# Fitting an antibody to ClpS

How can an antibody grip a surface where oily side chains, charged groups and exposed backbone lie close together? The site on this target, the ATP-dependent Clp protease adapter protein ClpS from a Deltaproteobacteria bacterium, spans strands, helices and loops. A binder must cover its nonpolar parts while giving polar groups partners to replace the water they lose.

Target sequence: MQMASGGKKDNNRRDGERKEGIGVLEREKVNTKRPKLYRVILHNDDYTTQEFVTHVLVLFFHKSPTEAAHLMLQAHMTGIATIGVYTKDIAESKVNKVMDYARENEHPLLLSMEPDE

Starting antibody, heavy and light variable domains: VH: DVQLQESGPSLVKPSQTLSLTCSVTGDSVRNNNWSWIRKFPGNRLEYMGFVLRNGDTRYNPSLKSRISITRDTSKNQYYLDLNSVTTEDTATYYCANHGGRYWGQGTLVTVSA VL: DIVLTQSPATLSVTPGNSVSLSCRASQSVSSGLHWYQQKSHESPRLLIKYATISVSGIPSRFSGSGSGTDFTLSINSVETEDFGMYFCQQLFLLPWTFGGGTKLEIK

This is the structural model for those sequences.
């Protein structure tokens, strides 16, 4: 039952005849499986050191030291910074891990999530 | 040492705009993210939104385009505007910093014809 | 939105006894949970931030525990000024939400 067609084909560059199997829901109508995305938000606070913030961004979000410093300064100057955009499960896992890590190191660092709409 | 004080009308008619002011002393409004929270009859609290240090905002989706939070750094104040109110907007309105350490005393606003 | 369910809705206690108030989240909020006290005709007062961290100036008889979905506020040797409402708030997922409250009253 799936099907589609190639046509509307369009494609999005994917072939219309592919044997479906796992990718049955792909494209459009059939590309209906785009996951909803969430922004992970770094909040400014008065107690977490700038060094710890940049450390967390490098360690858990794989930012370069330069990009981590930029995000830390953005949060300081504007009140928040968007660290990245992820599927819901990945964002929740990263926020959980980082928040647990911060508390183990006695920092009141706040991360939160919001829909990326 | 930081103190917040709400001011504004206690009675607003349906379909009007509810406008409140929060006056901040002991800190500059530029130095924090500032929020509005309301408490309905029956003790239900709702986080309405906050304004960031750079003036940008985040709003509770339940309030959609009815809410506006703004600030005036020269007066050291920030504001709530809530458009098109109904009796369901009757509540005590609080200003607070977004971290919850500092709260105003709250002001009861009744929406009634 | 994340729903926070506080129980019991009302807790009657004789001063001097200890109590525990529960907050349960509909999904994990990690340690992103605050506890507030609100007495009649007052604004909320932050007691515990981030589930377990005591706020300066709050009596040591208040303590918080928990992570994930189940959180507890403990009050050792309740005093008469402790009666009032207690709310939890999650700060993990916007929009931030509050629990429905627990009323602590004299038995």
């Amino acid at each position: 039952m799936q099907m589609a067609s190639g046509g509307k084909k369009d494609n999005n560059r994917r072939d219309g005849e592919r044997k479906e199997g796992i990718g049955v829901l792909e494209r459009e109508k059939v590309n209906t499986k785009r996951p909803k995305l969430y922004r992970v938000i770094l909040h400014n606070d008065d107690y977490t050191t700038q060094e710890f913030v940049t450390h967390v961004l490098v360690l858990f979000f794989h930012k370069s030291p330069t990009e981590a410093a930029h995000l830390m300064l953005q949060a300081h100057m504007t009140g928040i910074a968007t660290i990245g955009v992820y599927t819901k499960d990945i964002a929740e896992s990263k926020v959980n891990k980082v928040m647990d890590y911060a508390r183990e190191n006695e920092h009141p660092l706040l991360l939160s999530m919001e829909p990326d709409e | 040492d930081v103190q917040l004080q709400e001011s504004g009308p206690s009675l607003v008619k349906p379909s009007q705009t509810l406008s409140l002011t929060c006056s901040v002393t002991g800190d500059s409004v530029r130095n924090n993210n500032w929020s509005w929270i309301r408490k309905f009859p029956g003790n239900r609290l709702e986080y309405m939104g906050f304004v960031l240090r750079n003036g940008d905002t985040r709003y509770n989706p339940s309030l959609k385009s009815r809410i506006s939070i703004t600030r005036d750094t020269s007066k050291n104040q920030y504001y709530l505007d809530l458009n098109s109110v109904t009796t369901e907007d009757t509540a005590t309105y609080y200003c607070a910093n977004h971290g919850g350490r500092y709260w105003g005393q709250g002001t009861l606003v009744t929406v009634s014809a | 939105d994340i729903v926070l369910t506080q129980s019991p809705a009302t807790l009657s206690v004789t001063p001097g006894n200890s109590v525990s108030l529960s907050c349960r989240a509909s999904q994990s909020v990690s340690s992103g949970l605050h506890w507030y006290q609100q007495k009649s005709h007052e604004s909320p007062r932050l007691l515990i931030k981030y589930a377990t961290i005591s706020v300066s100036g709050i009596p040591s008889r208040f303590s918080g525990s928990g992570s994930g979905t189940d959180f507890t506020l403990s009050i050792n040797s309740v005093e008469t000024e402790d009666f009032g409402m207690y709310f939890c708030q999650q700060l993990f997922l916007l929009p931030w939400t509050f629990g429905g409250g627990t009323k602590l009253e004299i038995k």

All structures and binding effects here come from computation, not measurement. Numbering runs sequentially along each chain, without an antibody numbering scheme. Antibody residues are marked heavy or light. Each candidate is made from and compared with the reference, the best design so far, which is initially the starting antibody.

## 1. Light Leu94

What does asparagine in place of light Leu94, in CDR-L3, do?

Predicted binding stays about the same. Both residues lie against target Glu114 and form a backbone-to-backbone hydrogen bond with target Met113, which may explain why a polar side chain is tolerated. Some heavy-chain contacts with target Thr78 and Gly79 disappear, at little apparent cost. The reference stays.

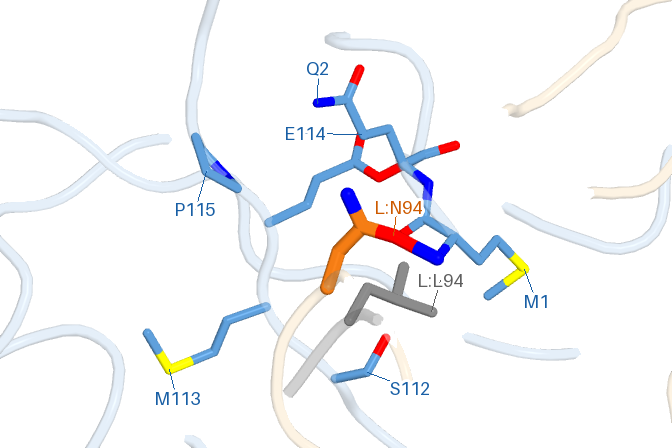
Asparagine in place of light Leu94 near target Met113 and Glu114, with the old side chain gray, the new one orange and target residues blue. Each close-up shows one of several predicted models, with close polar atoms joined by dashes; the text counts only contacts that most of the models share.

## 2. Light Leu93

How does isoleucine in place of light Leu93, also in CDR-L3, fare?

It is predicted to impair binding. Leucine nestles against Tyr38 and Met113 on the target's strands. Isoleucine is equally oily but branches nearer the backbone, so shape may matter here. The candidate has no reliable modelled pose to confirm this, and it is dropped.

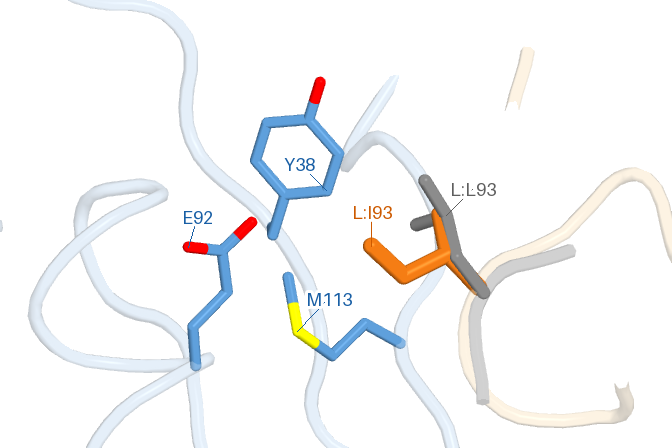
Isoleucine in place of light Leu93, with target Tyr38, Glu92 and Met113.

## 3. Light Leu91

What follows from valine in place of light Leu91 in the same loop?

The antibody is predicted to bind more weakly. Leu91 meets target Leu110 in a nonpolar contact that the shorter valine might struggle to reach, although the new pose is too uncertain to tell. Leucine is retained.

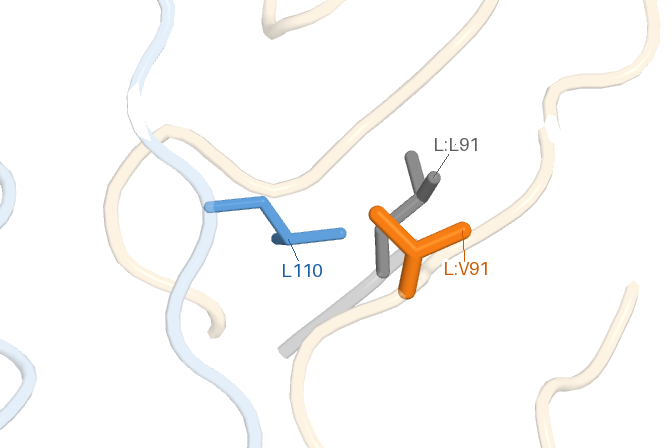
Valine in place of light Leu91, with target Leu110.

## 4. Heavy Arg58 and light Ser31

What happens with histidine in place of heavy Arg58 and arginine in place of light Ser31?

The pair is predicted to destabilize the complex greatly. Heavy Arg58, in CDR-H2, forms a salt bridge with target Glu114, which a shorter, mostly neutral histidine would replace poorly. Light Ser31, in CDR-L1, hydrogen-bonds to target Arg103, where another arginine could be repelled. No dependable pose emerges, and the blame cannot be divided. Neither change is kept.

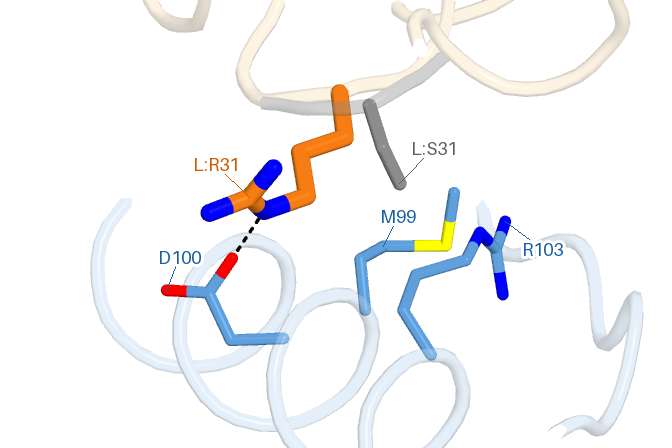
Arginine in place of light Ser31, with target Met99, Asp100 and Arg103.

## 5. Light Gly32

What is the effect of alanine in place of light Gly32 in CDR-L1?

It is predicted to improve binding. Glycine only grazes target Met99, while alanine brushes target Leu110 as well. The added methyl group may fill a small nonpolar gap or steady the loop. Hydrogen bonds from heavy Asn33 to target Gly79 and from heavy Asn54 to target Thr78 are lost, yet this candidate becomes the reference.

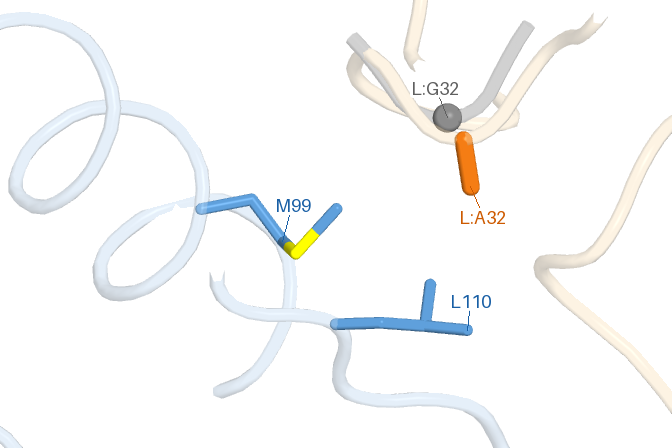
Alanine in place of light Gly32, with target Met99 and Leu110.

## 6. Heavy Arg58 and light Leu93

How do serine in place of heavy Arg58 and threonine in place of light Leu93 work together?

By the model, this antibody is far less likely to bind. Serine cannot reproduce the salt bridge to target Glu114, and threonine offers less nonpolar surface to target Tyr38 and Met113. Either could contribute, but the pose is unresolved and both positions change at once. The reference is unchanged.

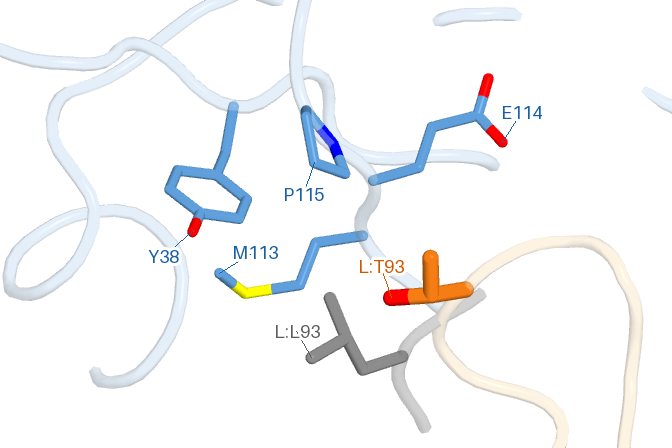
Threonine in place of light Leu93, with target Tyr38, Met113, Glu114 and Pro115.

## 7. Heavy Arg53

What comes of lysine in place of heavy Arg53 in CDR-H2?

This candidate is predicted to bind more tightly. Like arginine, lysine hydrogen-bonds to the backbone of target His76, lies against target Thr78 and bonds to it backbone to backbone. It also rests on target Gly79. The slimmer side chain may fit this helix end better while preserving the positive charge. Lysine joins the reference.

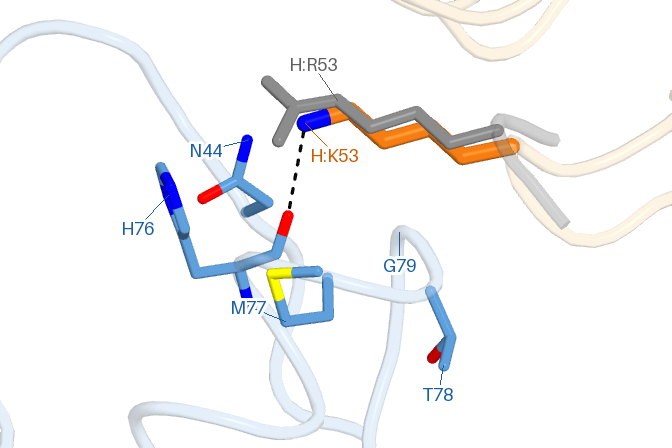
Lysine in place of heavy Arg53, with target His76, Met77, Thr78 and Gly79.

## 8. Light Ser30

What does arginine in place of light Ser30, in CDR-L1, bring?

It is predicted to diminish binding sharply. The small serine sits against Asn96 on a target helix, where a long, charged side chain may lack room. That remains an inference, since the model cannot place the candidate with confidence. Serine stays.

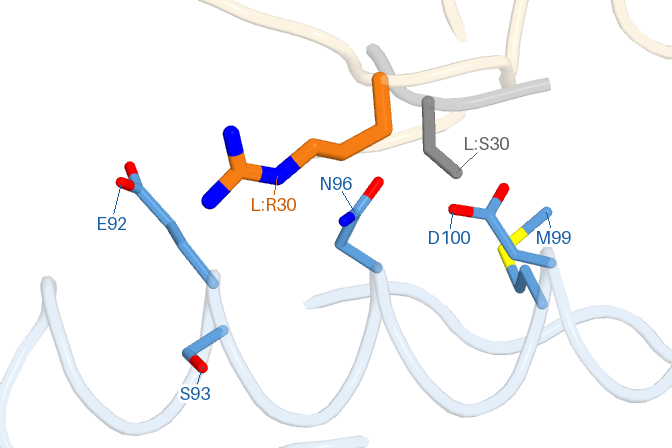
Arginine in place of light Ser30, with target Glu92, Asn96, Met99 and Asp100.

## 9. Light Leu93 and Trp96

How does CDR-L3 respond to methionine in place of light Leu93 and glutamine in place of light Trp96?

Together they are predicted to impair binding severely. Methionine keeps target Met113 but loses target Tyr38. Tryptophan's broad ring covers target His43 and Leu110, whereas glutamine finds no lasting partner. The pose shifts, and heavy His98 loses its hydrogen bond to target His43. Lost packing is a plausible cause, though neither change is isolated. Both are discarded.

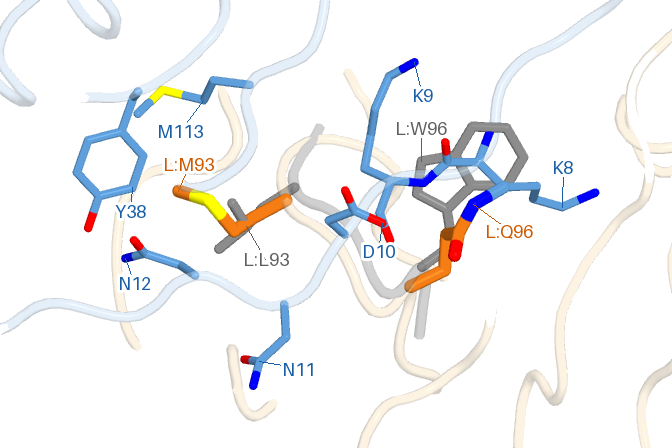
Methionine in place of light Leu93 and glutamine in place of light Trp96, with target residues including Tyr38 and Met113.

## 10. Light Gln27

What results from tyrosine in place of light Gln27 in CDR-L1?

The complex is predicted to be destabilized. Glutamine hydrogen-bonds to target Glu92, while tyrosine makes no persistent contact with the target. A flexible amide probably reaches this carboxylate more easily than a rigid ring. Heavy Asn33 regains its bond to the backbone of target Gly79, apparently without compensating. The reference stands.

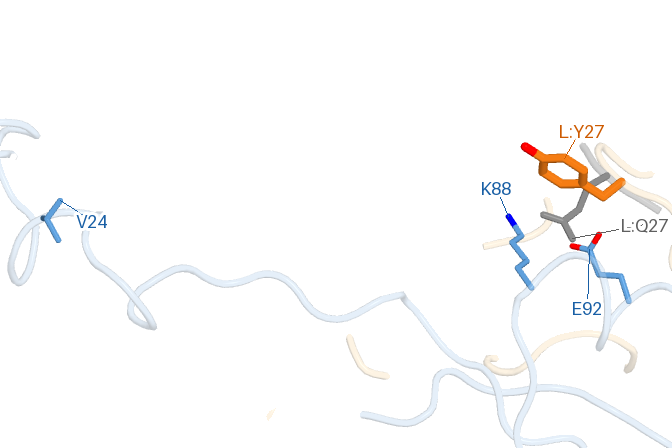
Tyrosine in place of light Gln27, with target Val24, Lys88 and Glu92.

## 11. Light Ser28 and Tyr50

What about aspartate in place of light Ser28 with lysine in place of light Tyr50?

The combination is predicted to bind more weakly. Either residue at light position 28 only skims target Asn96. Light Tyr50, in CDR-L2, lies against target Arg103, Pro108 and Leu110. Lysine loses Arg103, adds target Met99 and Leu109, and hydrogen-bonds to the backbone of Pro108 and Leu109. A ring may suit the neighboring arginine better than a positive charge does, but the aspartate could also be responsible. Neither is carried forward.

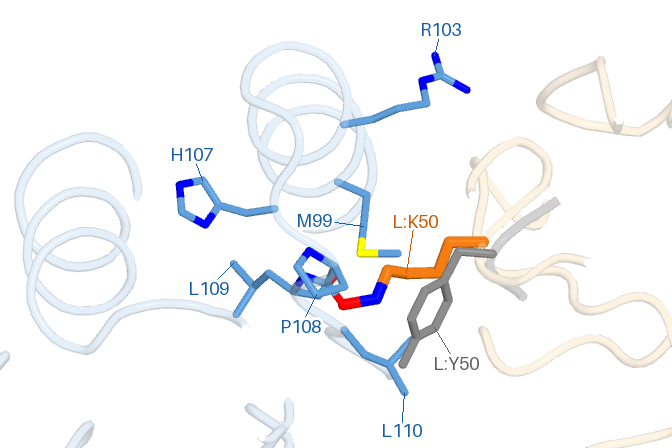
Lysine in place of light Tyr50, with target Met99, Arg103, Pro108, Leu109 and Leu110.

## 12. Heavy Val29 and Asn33

What happens in CDR-H1 with isoleucine in place of heavy Val29 and valine in place of heavy Asn33?

The pair is predicted to boost binding greatly. Heavy position 29 has no stable target contact either way, and position 33 still only grazes target Thr78 and Gly79. Nearby, heavy Lys53 trades packing on Gly79 for target Met77. These contacts do not explain so large a gain. The loops may be better supported, but neither change can be credited alone. Both enter the reference.

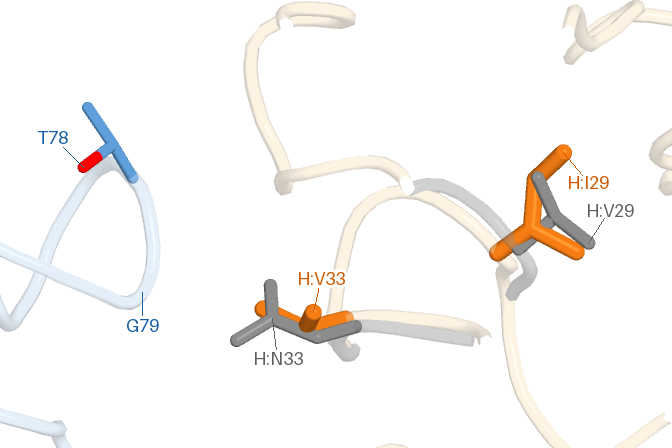
Valine in place of heavy Asn33 and isoleucine in place of heavy Val29, with target Thr78 and Gly79.

## 13. Light Ser28

How does asparagine in place of light Ser28, in CDR-L1, compare?

Predicted binding is essentially unchanged. Both small polar residues make only glancing contact with target Asn96, suggesting that this position lies at the rim of the interface. The reference keeps serine.

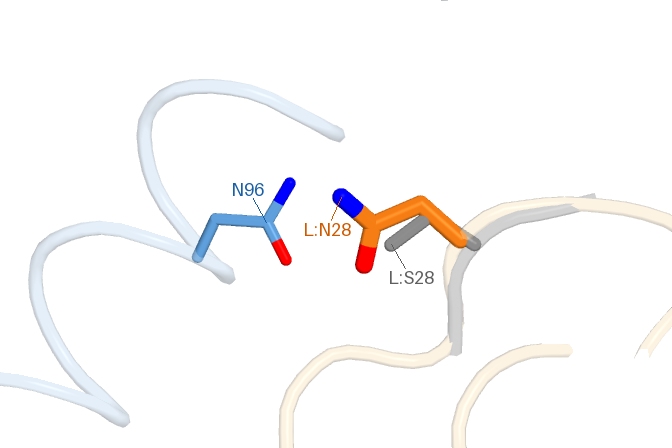
Asparagine in place of light Ser28, with target Asn96.

## 14. Heavy His98

What does glutamine in place of heavy His98, in CDR-H3, do?

By the model, the antibody is about as likely to bind as before. Histidine hydrogen-bonds to target His43, whereas glutamine merely brushes that residue and target Leu110. Light Trp96 also loses its packing on Leu110. These contacts may contribute little, or be offset in ways that are not evident. Histidine remains.

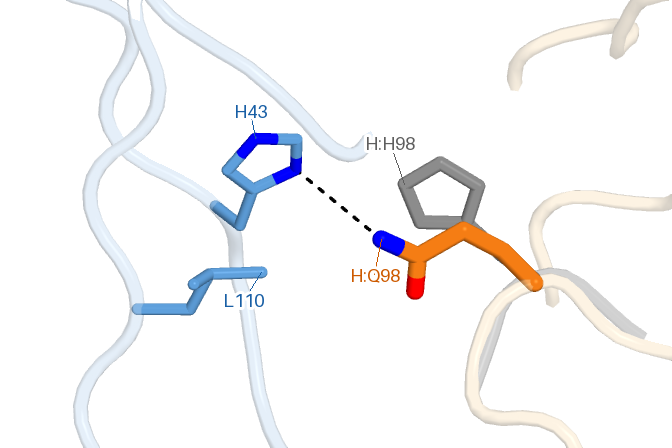
Glutamine in place of heavy His98, with target His43 and Leu110.

## 15. Heavy Arg58

What is the result of aspartate in place of heavy Arg58?

It is predicted to diminish binding. Arginine forms its salt bridge with target Glu114 despite lying near the positive target Arg39. Aspartate removes the bridge and sets a negative charge beside Glu114. Pairing with the glutamate thus appears to matter more than avoiding Arg39. The change is not adopted.

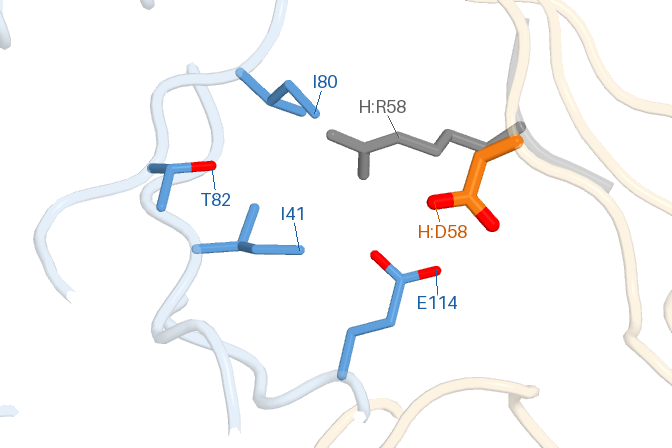
Aspartate in place of heavy Arg58, with target Ile41, Ile80, Thr82 and Glu114.

## 16. Light Leu93

How does isoleucine in place of light Leu93 fare in the current reference?

It is predicted to bind much more weakly. Isoleucine retains contact with target Met113 but loses target Tyr38, as methionine does in candidate 9. Leucine's shape seems to let it meet both, so hydrophobicity alone is probably insufficient. Leucine is kept.

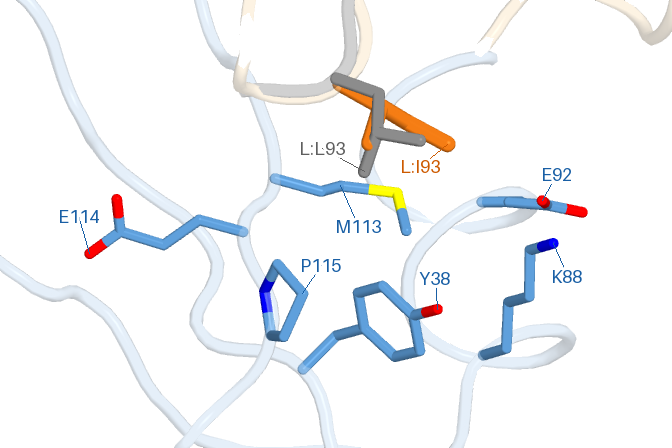
Isoleucine in place of light Leu93, with target Tyr38, Met113, Glu114 and Pro115.

## What this target wants from a binder

The best design is candidate 12, which carries light Ala32 and heavy Ile29, Val33 and Lys53. It is predicted to bind far more tightly than the starting antibody, and its interface is modelled with confidence.

Its sequence: VH: DVQLQESGPSLVKPSQTLSLTCSVTGDSIRNNVWSWIRKFPGNRLEYMGFVLKNGDTRYNPSLKSRISITRDTSKNQYYLDLNSVTTEDTATYYCANHGGRYWGQGTLVTVSA VL: DIVLTQSPATLSVTPGNSVSLSCRASQSVSSALHWYQQKSHESPRLLIKYATISVSGIPSRFSGSGSGTDFTLSINSVETEDFGMYFCQQLFLLPWTFGGGTKLEIK

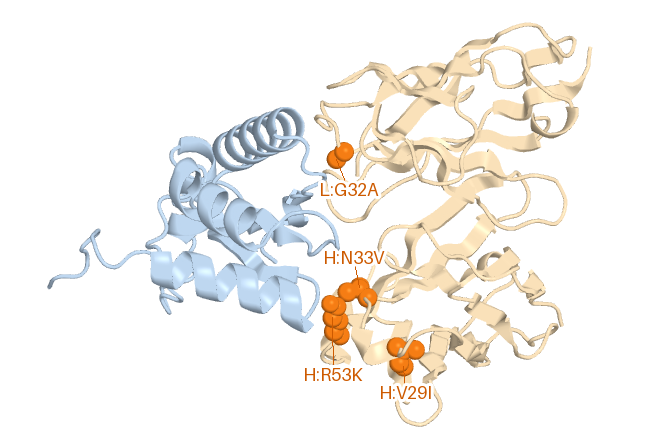
The whole final complex, with the target pale blue, the antibody pale orange and side chains that differ from the start as orange spheres.

The predictions favor a well-shaped nonpolar CDR-L3. Light Leu93 spans target Tyr38 and Met113, light Leu91 meets target Leu110, and light Trp96 covers target His43 and Leu110, although it is only varied in a pair. Light Phe92, never varied, lies against target Glu92, Val95 and Met113. It and light Leu94 also hydrogen-bond to Met113 backbone to backbone.

Around this core, the predictions favor a positive heavy Arg58 for target Glu114, a hydrogen-bonding light Gln27 for target Glu92, a small light Ser30 against target Asn96 and light Ala32 near target Met99. The aromatic light Tyr50 appears worth keeping beside target Arg103. At the helix end around target His76 to Thr78, heavy Lys53 is preferred to arginine, and heavy Ile29 and Val33 are favored as a pair.

Asparagine at light 28 or 94 and glutamine at heavy 98 are tolerated without predicted gain. The predictions argue against shortening light Leu91, reshaping light Leu93, putting tyrosine at light 27 or arginine at light 30, and placing a negative charge opposite target Glu114.